Engineer: The target is competence protein ComGG from Bacillus subtilis: QYISRCMFEKETKELYIGENLLQNGVLLSIRHVLEERKGQEGTQQFLYGRVSYYIHDTSIKEQKEINLRVSTDSGTERTAQIVFDQKQKKLLRWTE

The starting binder is an antibody Fv: VH: QVQLQESGPGLVKPSETLSLTCTVSGFSFKDDDDHWVRQAPGKGLEWLGVIEPDGKTYYNTPFTSRLTISVDTSKNQFSLKLSSVTAADTAVYYCARGRPFHSEHWGQGTLVTVSS VL: EIVLTQSPDFQSVTPKEKVTITCRASQSLIRFLHWYQQKPDQSPKLLIKHSSTLESGIPSRFSGSGSGTDFTLTINSLEAEDAATYYCQQVQGYPLTFGQGTKLEIK

Co-folded model of the target and the binder:
């Protein structure tokens, strides 16, 4: 029984799932800003986890600071912060 | 205008199961998380756990073996069961509901005393 | 588990003074921190979400700031009705945790 190999494969899957959820969260939050959707927050359930985000205004009117949290179904949690310029339609910063 | 109300016995004997129900009126609970929080007399707030809209539950570490949170969507209710109680479980129990990660709406709280 | 430490535990304050309460986290939260007010014999009430966003219906004398590990709740001109216990709560990860609370009394 090769427990070490199973643990490596599980960890790799969790990293991929977490990265995918985070990428989807970033895209959802950017869409929220570009569509000028009401409210400052959103959440979305995906097949393997949940993404939540909160949009803050910054001192620069066109720029939004977005804080994201993702949770995989197995309990891994990740957070990220992005700064998005809605006039230039450009992601200025991504910090994890 | 969301309203939450806790109900259940105010007195529970040691070693038995504490059982509470929160009845929600007003909101669709489709997107909101449902929490239980308690407060021992004279003490601070202690988060017990959450049930998310898809039915997933997460419990505070000391309670993982004793706590069950469940939902009955047909009655717009969610419930807490805490098994094997001791005097240390005496507290005011609050139910709360809100958007992911924060609770805009709280019940009035109900005191549960664990005593012989 | 993320530990939140509030300071001070207790403060007696004169009306109209500025009050500052701090919350320090054992690890970075970005802005996943909220503030609640609890008046005697009442349930908690959400004041500030995501570090700095004032909840609807909360007076503008309340404000919040901070990111990372150090967070501050400010009451710019204290009113008598603000006598209460204040709690920070982190929501970055489960288990969710509260600070130990800060009790404000009117002098």
């Amino acid at each position: 029984q090769y427990i070490s190999r199973c643990m490596f494969e599980k960890e790799t899957k969790e990293l991929y799932i977490g990265e995918n959820l985070l990428q989807n969260g970033v895209l959802l939050s950017i869409r929220h800003v570009l569509e000028e959707r009401k409210g400052q927050e959103g959440t979305q359930q995906f097949l393997y986890g949940r993404v939540s985000y909160y949009i803050h205004d910054t001192s620069i009117k066109e720029q939004k600071e977005i804080n994201l949290r993702v949770s995989t179904d197995s309990g891994t949690e990740r957070t990220a912060q992005i700064v998005f310029d809605q006039k230039q339609k450009k992601l200025l910063r991504w910090t994890e | 205008q969301v309203q939450l109300q806790e109900s259940g016995p105010g007195l529970v004997k040691p070693s038995e199961t504490l059982s509470l129900t929160c009845t929600v009126s007003g909101f669709s609970f489709k997107d909101d998380d449902d929490h239980w929080v308690r407060q021992a007399p004279g003490k601070g707030l202690e988060w017990l756990g959450v049930i998310e809209p898809d039915g997933k539950t997460y419990y505070n570490t000391p309670f993982t073996s004793r706590l069950t949170i469940s939902v009955d969507t047909s009655k717009n209710q969610f419930s807490l069961k805490l098994s094997s109680v001791t005097a240390a479980d005496t507290a005011v129990y609050y139910c709360a509901r809100g958007r992911p990660f924060h609770s805009e709406h709280w019940g009035q709280g109900t005191l549960v005393t664990v005593s012989s | 588990e993320i530990v939140l430490t509030q300071s001070p535990d207790f403060q007696s304050v004169t009306p109209k003074e500025k009050v500052t309460i701090t919350c320090r986290a054992s690890q970075s939260l970005i802005r996943f921190l909220h503030w609640y007010q609890q008046k005697p014999d009442q349930s908690p009430k959400l004041l500030i979400k995501h570090s700095s966003t004032l909840e609807s219906g909360i007076p503008s004398r309340f404000s919040g700031s901070g990111s990372g590990t150090d967070f501050t709740l400010t009451i710019n001109s204290l009113e008598a009705e603000d006598a209460a216990t204040y709690y920070c709560q982190q929501v970055q990860g489960y288990p969710l945790t509260f600070g130990q609370g800060t009790k404000l009394e009117i002098k």

What does the site look like?

Analyst: It is mostly a face of beta strands. The heavy chain, HC, forms salt bridges with target Arg50 and Asp73. The light chain, LC, covers target Tyr54, His56, Asn67, Arg69 and Thr79 and pairs with Glu65. Binder residues always carry HC or LC here, the rest are the target's, and numbering is sequential along each chain. Both the structures and the binding changes are computed predictions, not measurements.

Engineer: Would LC H50F bind more weakly than the starting baseline, or more strongly?

Analyst: More weakly, by prediction. LC Phe50 keeps the histidine's contact with Tyr54 and adds His56, but LC Ile30 loses Asn67, Thr79 and Ala80. The extra ring contact may not repay that disturbance.

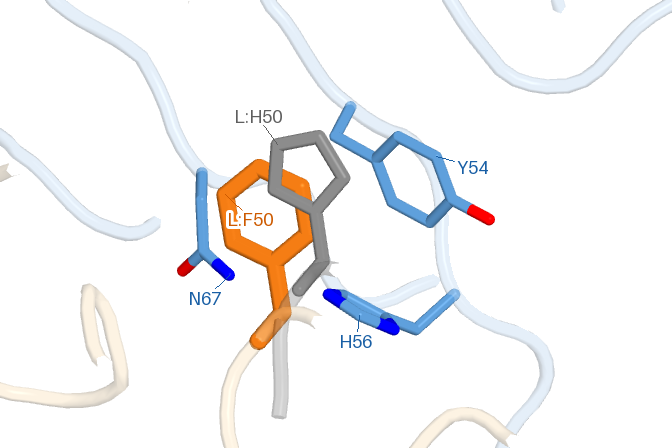
LC H50F near target Tyr54, His56 and Asn67, with the old side chain gray, the new one orange and target residues blue. Only one of the repeated predictions is pictured each time, with dashes for its possible hydrogen bonds; a bond that most other predictions lack is treated as absent in the text.

Engineer: Is HC K56H/LC Y94M a gain in affinity?

Analyst: No, predicted affinity falls. HC His56 still hydrogen-bonds to the Asp73 backbone but lacks lysine's salt bridge. LC Met94 rests against Glu77 without the earlier backbone hydrogen bond. Either loss could be responsible.

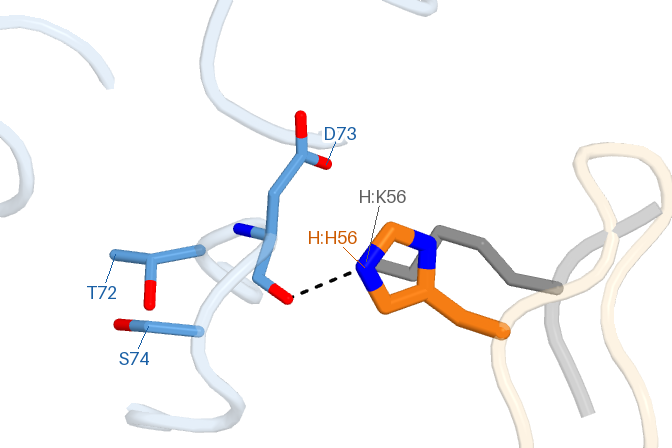
HC K56H beside target Thr72, Asp73 and Ser74.

Engineer: Any binding benefit from HC F101N/LC V91D?

Analyst: None, it's a predicted liability. HC Phe101 lies against Ser52 and Arg69, whereas the smaller asparagine only grazes Arg50 and Arg69. LC Asp91 gains a backbone hydrogen bond to Arg69. Lost packing may outweigh it, though the changes can't be separated.

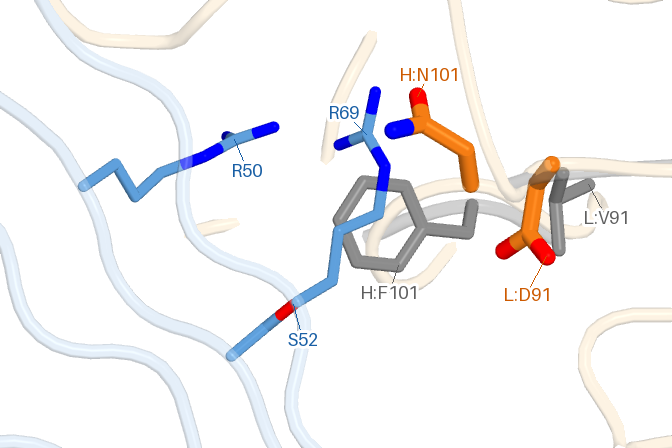
HC F101N/LC V91D with target Arg50, Ser52 and Arg69.

Engineer: How would you describe the impact of HC P53E/LC H50T?

Analyst: Strongly negative, as modelled. In the baseline, HC Pro53 brushes Arg50 and LC His50 sits against Tyr54. This design cannot be placed reliably on the target, so no new contacts explain the drop.

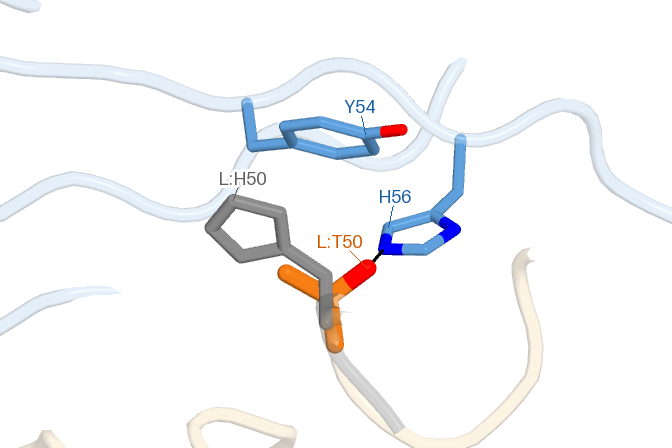
LC H50T with target Tyr54 and His56.

Engineer: Rate LC G93Q: helps, hurts, or neutral?

Analyst: About neutral in the prediction, so the baseline stays. Like the glycine, LC Gln93 hardly meets Arg69 and Glu77. There seems to be room for a side chain, but little for this one to do.

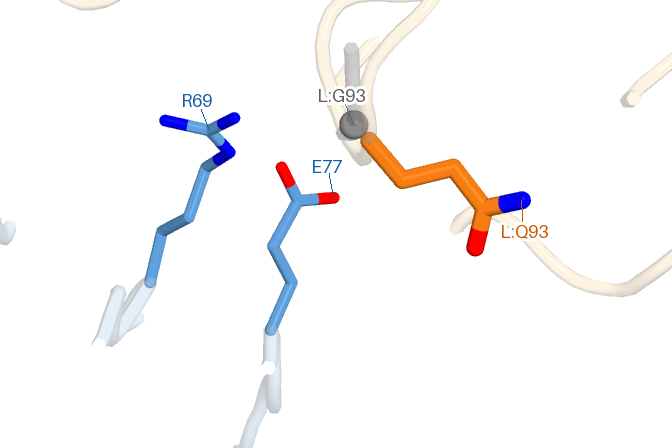
LC G93Q near target Arg69 and Glu77.

Engineer: Does LC Q92Y leave affinity intact?

Analyst: No, computed affinity drops. LC Tyr92 stays against Thr79 and adds a hydrogen bond there, but the backbone bond to Arg69 disappears. The bulky ring may shift the loop away from that anchor.

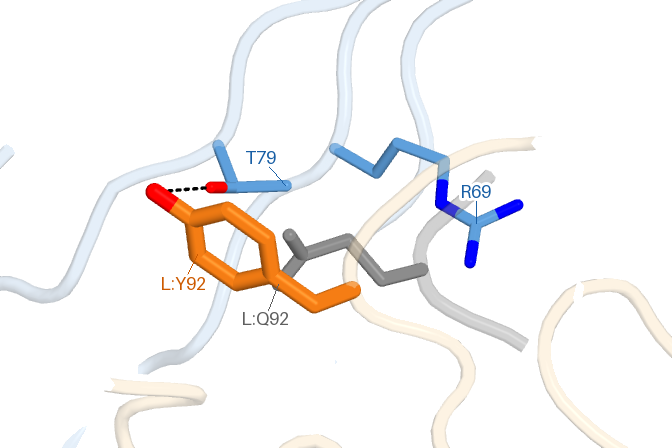
LC Q92Y beside target Arg69 and Thr79.

Engineer: Would HC F101Y/LC Q92K bind more weakly than the baseline, or more strongly?

Analyst: Much more strongly, by prediction, and this becomes the baseline. HC Tyr101 keeps a ring against Arg69 and trades Ser52 for packing and a hydrogen bond with Arg50. LC Lys92 preserves glutamine's backbone bond to Arg69 and its contact with Thr79. Elsewhere, LC Lys49 gains a salt bridge to Glu41 and LC Thr53 a hydrogen bond to Tyr54. Tyrosine's hydroxyl plausibly suits this polar patch, but neither change can take sole credit.

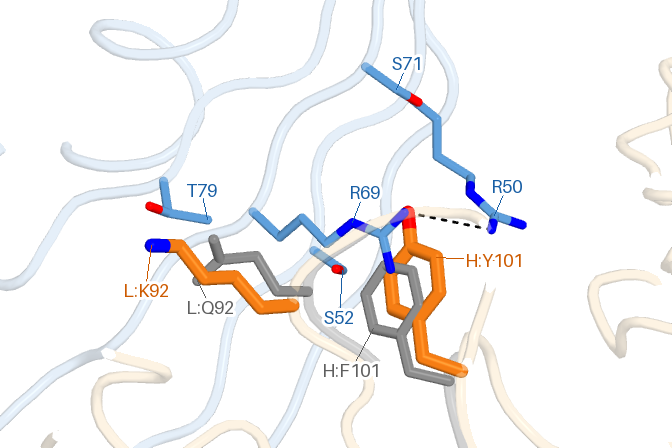
HC F101Y/LC Q92K among target Arg50, Ser52, Arg69, Ser71 and Thr79.

Engineer: Is HC P100D/LC I30F a gain in affinity?

Analyst: No, it sharply reduces expected affinity. HC Pro100 lies on Thr43 and Arg50; aspartate hydrogen-bonds to Thr43 and Ser52 but brings negative charge close to Glu41. LC Phe30 leaves Asn67 and reaches toward Thr95 and Glu96. Repulsion and the displaced contact could both contribute.

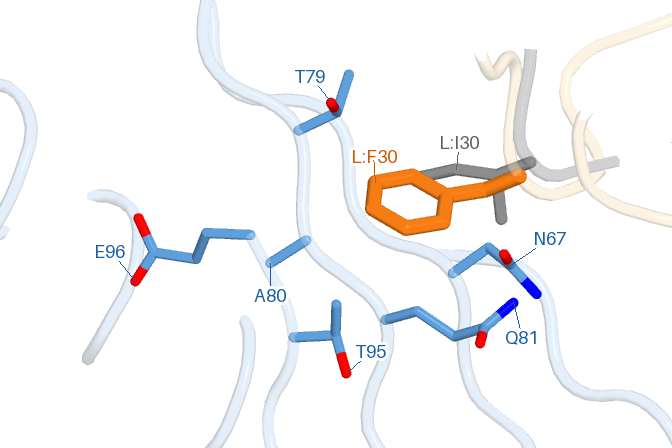
LC I30F with target Asn67, Thr79, Ala80, Gln81, Thr95 and Glu96.

Engineer: Any binding benefit from HC R99N/LC V91Y?

Analyst: None, it's a large predicted liability. In the baseline, HC Arg99 only skims Glu41, while the LC Val91 backbone bonds to Arg69. Tyrosine might crowd that spot, but without a dependable structure for this design the cause stays open.

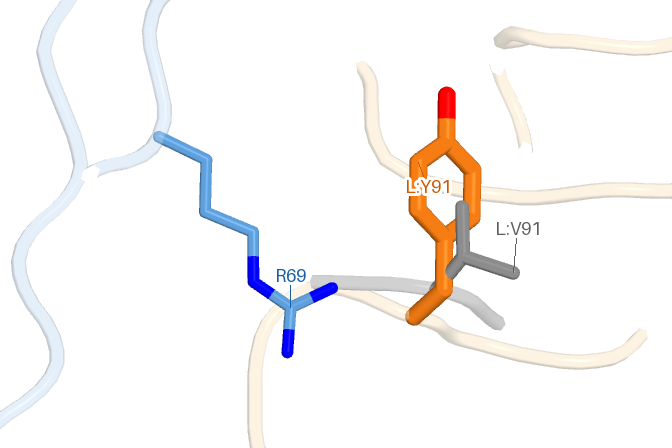
LC V91Y with target Arg69.

Engineer: What is the impact of LC R31L?

Analyst: Strongly negative, as computed. LC Arg31 forms a salt bridge with Glu65 and a hydrogen bond with His56. Leucine touches His56 and Asn67 but can make neither polar interaction, suggesting that packing cannot replace charge here.

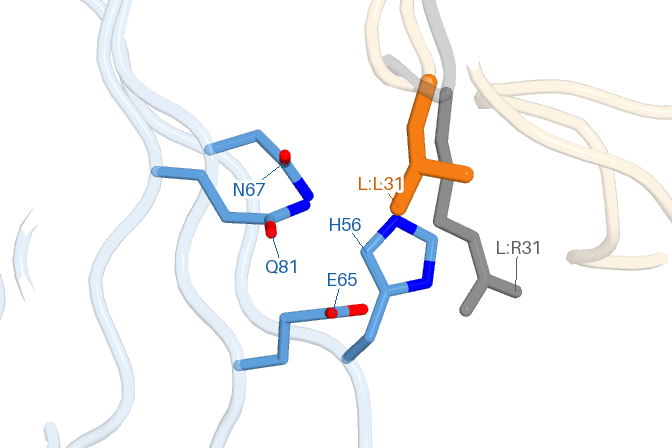
LC R31L near target His56, Glu65, Asn67 and Gln81.

Engineer: Rate HC P53E/LC K49L: helps, hurts, or neutral?

Analyst: It hurts badly in the prediction. HC Glu53 loses proline's light touch on Arg50 and finds no stable partner. LC Leu49, in the framework, swaps the Glu41 salt bridge for contact with Tyr54. That lost charge pair may matter, as may the loop stiffness proline provides.

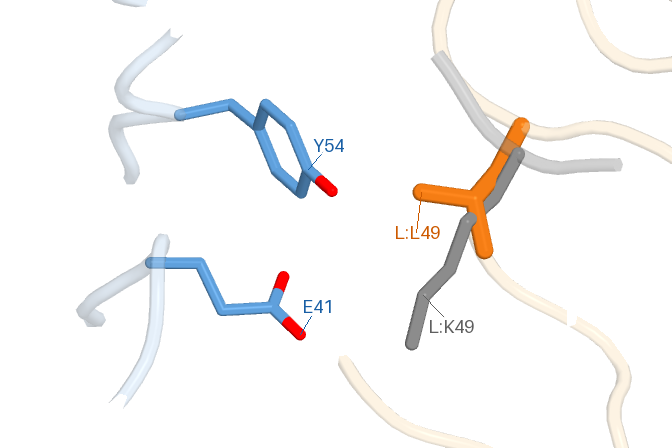
LC K49L with target Glu41 and Tyr54.

Engineer: Does LC K92E leave affinity intact?

Analyst: No, modelled affinity drops. LC Glu92 keeps the backbone bond to Arg69 and the Thr79 contact, so its own contacts don't explain this. The effect may be indirect: HC Tyr101 loses its hydrogen bond to Arg50, and LC Phe32 comes off Thr79.

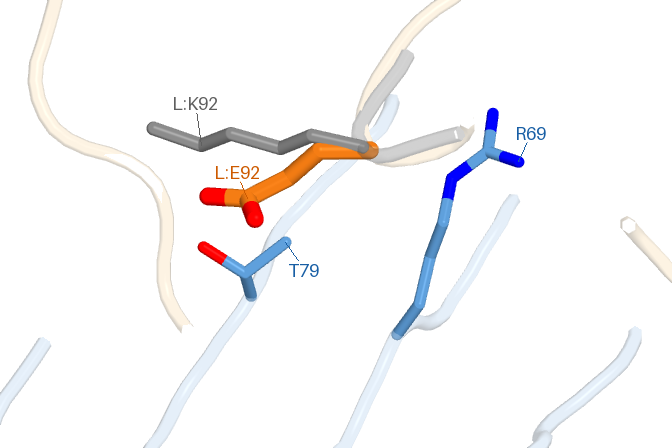
LC K92E beside target Arg69 and Thr79.

Engineer: Would HC E52D bind more weakly than the baseline, or more strongly?

Analyst: More weakly, by prediction. HC Glu52 lies against Arg50 and forms a salt bridge, while aspartate scarcely reaches it. The charge is the same, so the shorter side chain is the likely cause. HC Lys56 also loses its bridge to Asp73.

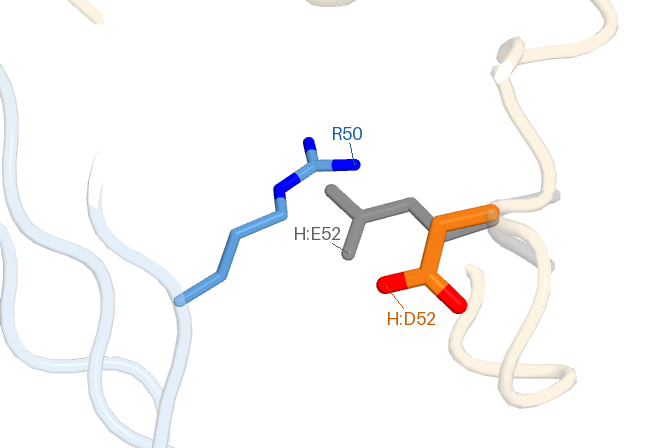
HC E52D with target Arg50.

Engineer: Is HC Y58K a gain in affinity?

Analyst: Yes, predicted affinity improves slightly, and the change joins the baseline. HC Tyr58 brushes Thr72, and lysine just as lightly meets Ser71, Thr72 and Gly75. HC Tyr101 even loses its hydrogen bond to Arg50, so the contacts don't account for the gain.

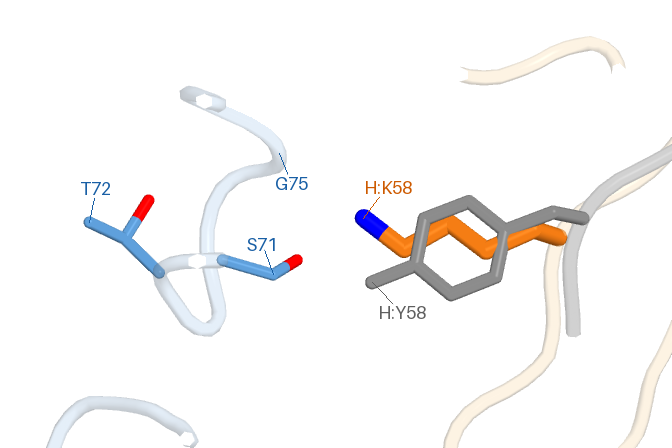
HC Y58K near target Ser71, Thr72 and Gly75.

Engineer: Any binding benefit from LC H50L?

Analyst: None, it's a major predicted liability. Leucine keeps Tyr54 and adds His56, as phenylalanine does, but LC Thr53 stops packing against Tyr54 and LC Phe32 against Leu68. Histidine's small polar ring may fit among these neighbours better than either hydrophobic replacement.

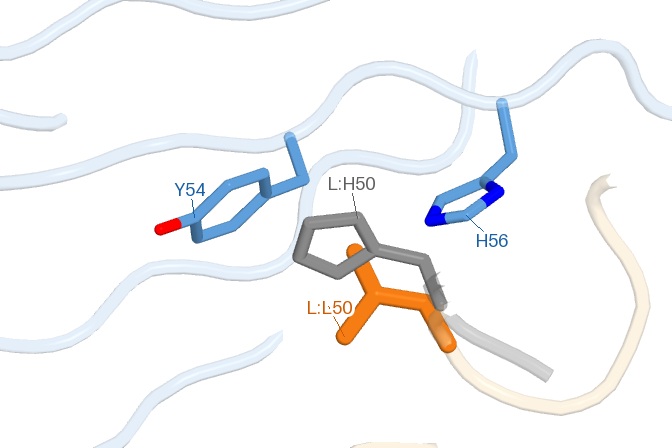
LC H50L beside target Tyr54 and His56.

Engineer: How would you describe the impact of LC F32Q?

Analyst: Strongly negative, as modelled. LC Phe32 spans Asn67, Leu68, Arg69 and Thr79, while glutamine only grazes the last two. A new salt bridge from HC Lys58 to Glu77 apparently cannot replace the ring's broad coverage.

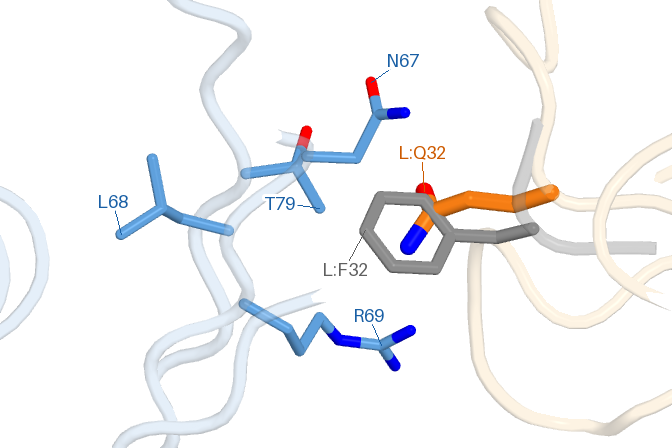
LC F32Q with target Asn67, Leu68, Arg69 and Thr79.

Engineer: Rate LC R31K: helps, hurts, or neutral?

Analyst: It helps slightly in the prediction and is carried forward. LC Lys31 keeps arginine's contact with His56 and the Glu65 salt bridge that leucine lacks. Retained charge probably explains why it is tolerated, though the contacts don't explain its small edge.

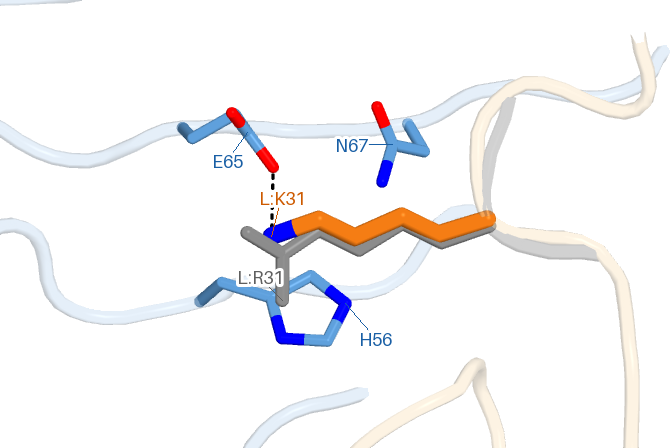
LC R31K near target His56, Glu65 and Asn67.

Engineer: Does LC I30Y leave affinity intact?

Analyst: No, expected affinity drops. LC Tyr30 keeps Gln81 but leaves Asn67 for Thr79 and Ala80, much as phenylalanine does. Glu41 also loses its bonds to HC His102 and LC Lys49, so the larger ring may shift how the binder sits.

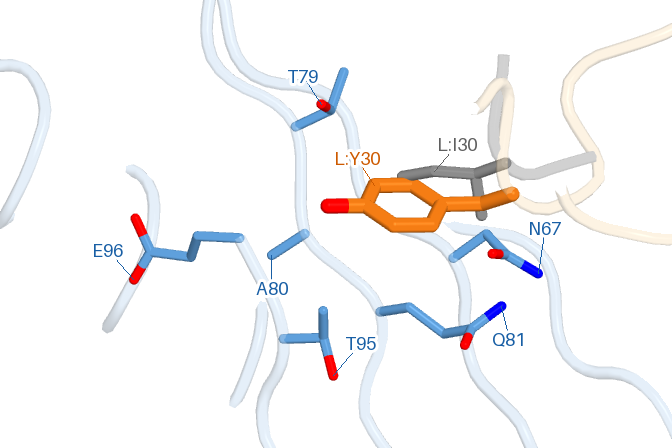
LC I30Y with target Asn67, Thr79, Ala80 and Gln81.

Engineer: Which design is best overall?

Analyst: The one carrying HC Y58K/F101Y and LC R31K/Q92K. It is predicted to bind far better than the start, with a confidently modelled interface. Its sequence is: VH: QVQLQESGPGLVKPSETLSLTCTVSGFSFKDDDDHWVRQAPGKGLEWLGVIEPDGKTKYNTPFTSRLTISVDTSKNQFSLKLSSVTAADTAVYYCARGRPYHSEHWGQGTLVTVSS VL: EIVLTQSPDFQSVTPKEKVTITCRASQSLIKFLHWYQQKPDQSPKLLIKHSSTLESGIPSRFSGSGSGTDFTLTINSLEAEDAATYYCQQVKGYPLTFGQGTKLEIK

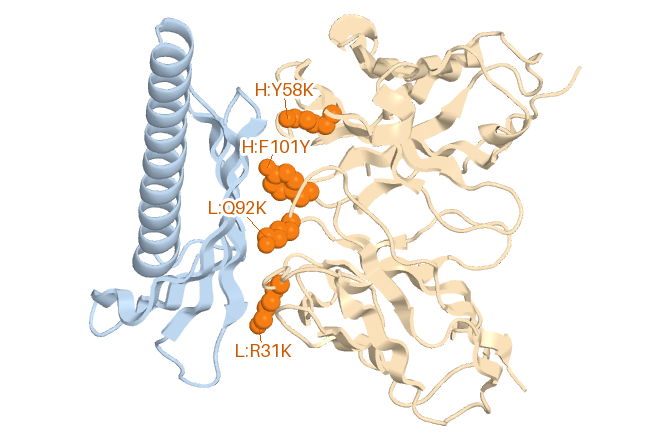
The whole final complex, with the target pale blue, the binder pale orange and side chains that differ from the start as orange spheres.

Engineer: What does this target want from a binder?

Analyst: The predictions favor complementary charges with enough reach. Target Arg50 pairs with HC Asp33 and HC Glu52, where glutamate does better than aspartate. Target Glu65 wants a positive residue at LC 31, with lysine slightly ahead. HC Lys56 and LC Lys49 pair with Asp73 and Glu41, though their value is inferred from paired changes.

Around target Arg69, they favor aromatic rings at LC 32 and HC 101, plus backbone hydrogen bonds from LC 91 and LC 92. The largest predicted gain comes from HC Tyr101 and LC Lys92 together, and HC Lys58 adds a little. They also favor keeping LC His50 against Tyr54 and the compact LC Ile30 against Asn67 and Gln81.

They argue against trading salt bridges for hydrophobic contact, putting large rings at LC 30 or LC 92, and making LC 92 acidic. Less certainly, they discourage an acid near target Glu41 and replacing HC Pro53, HC Pro100 or LC Val91.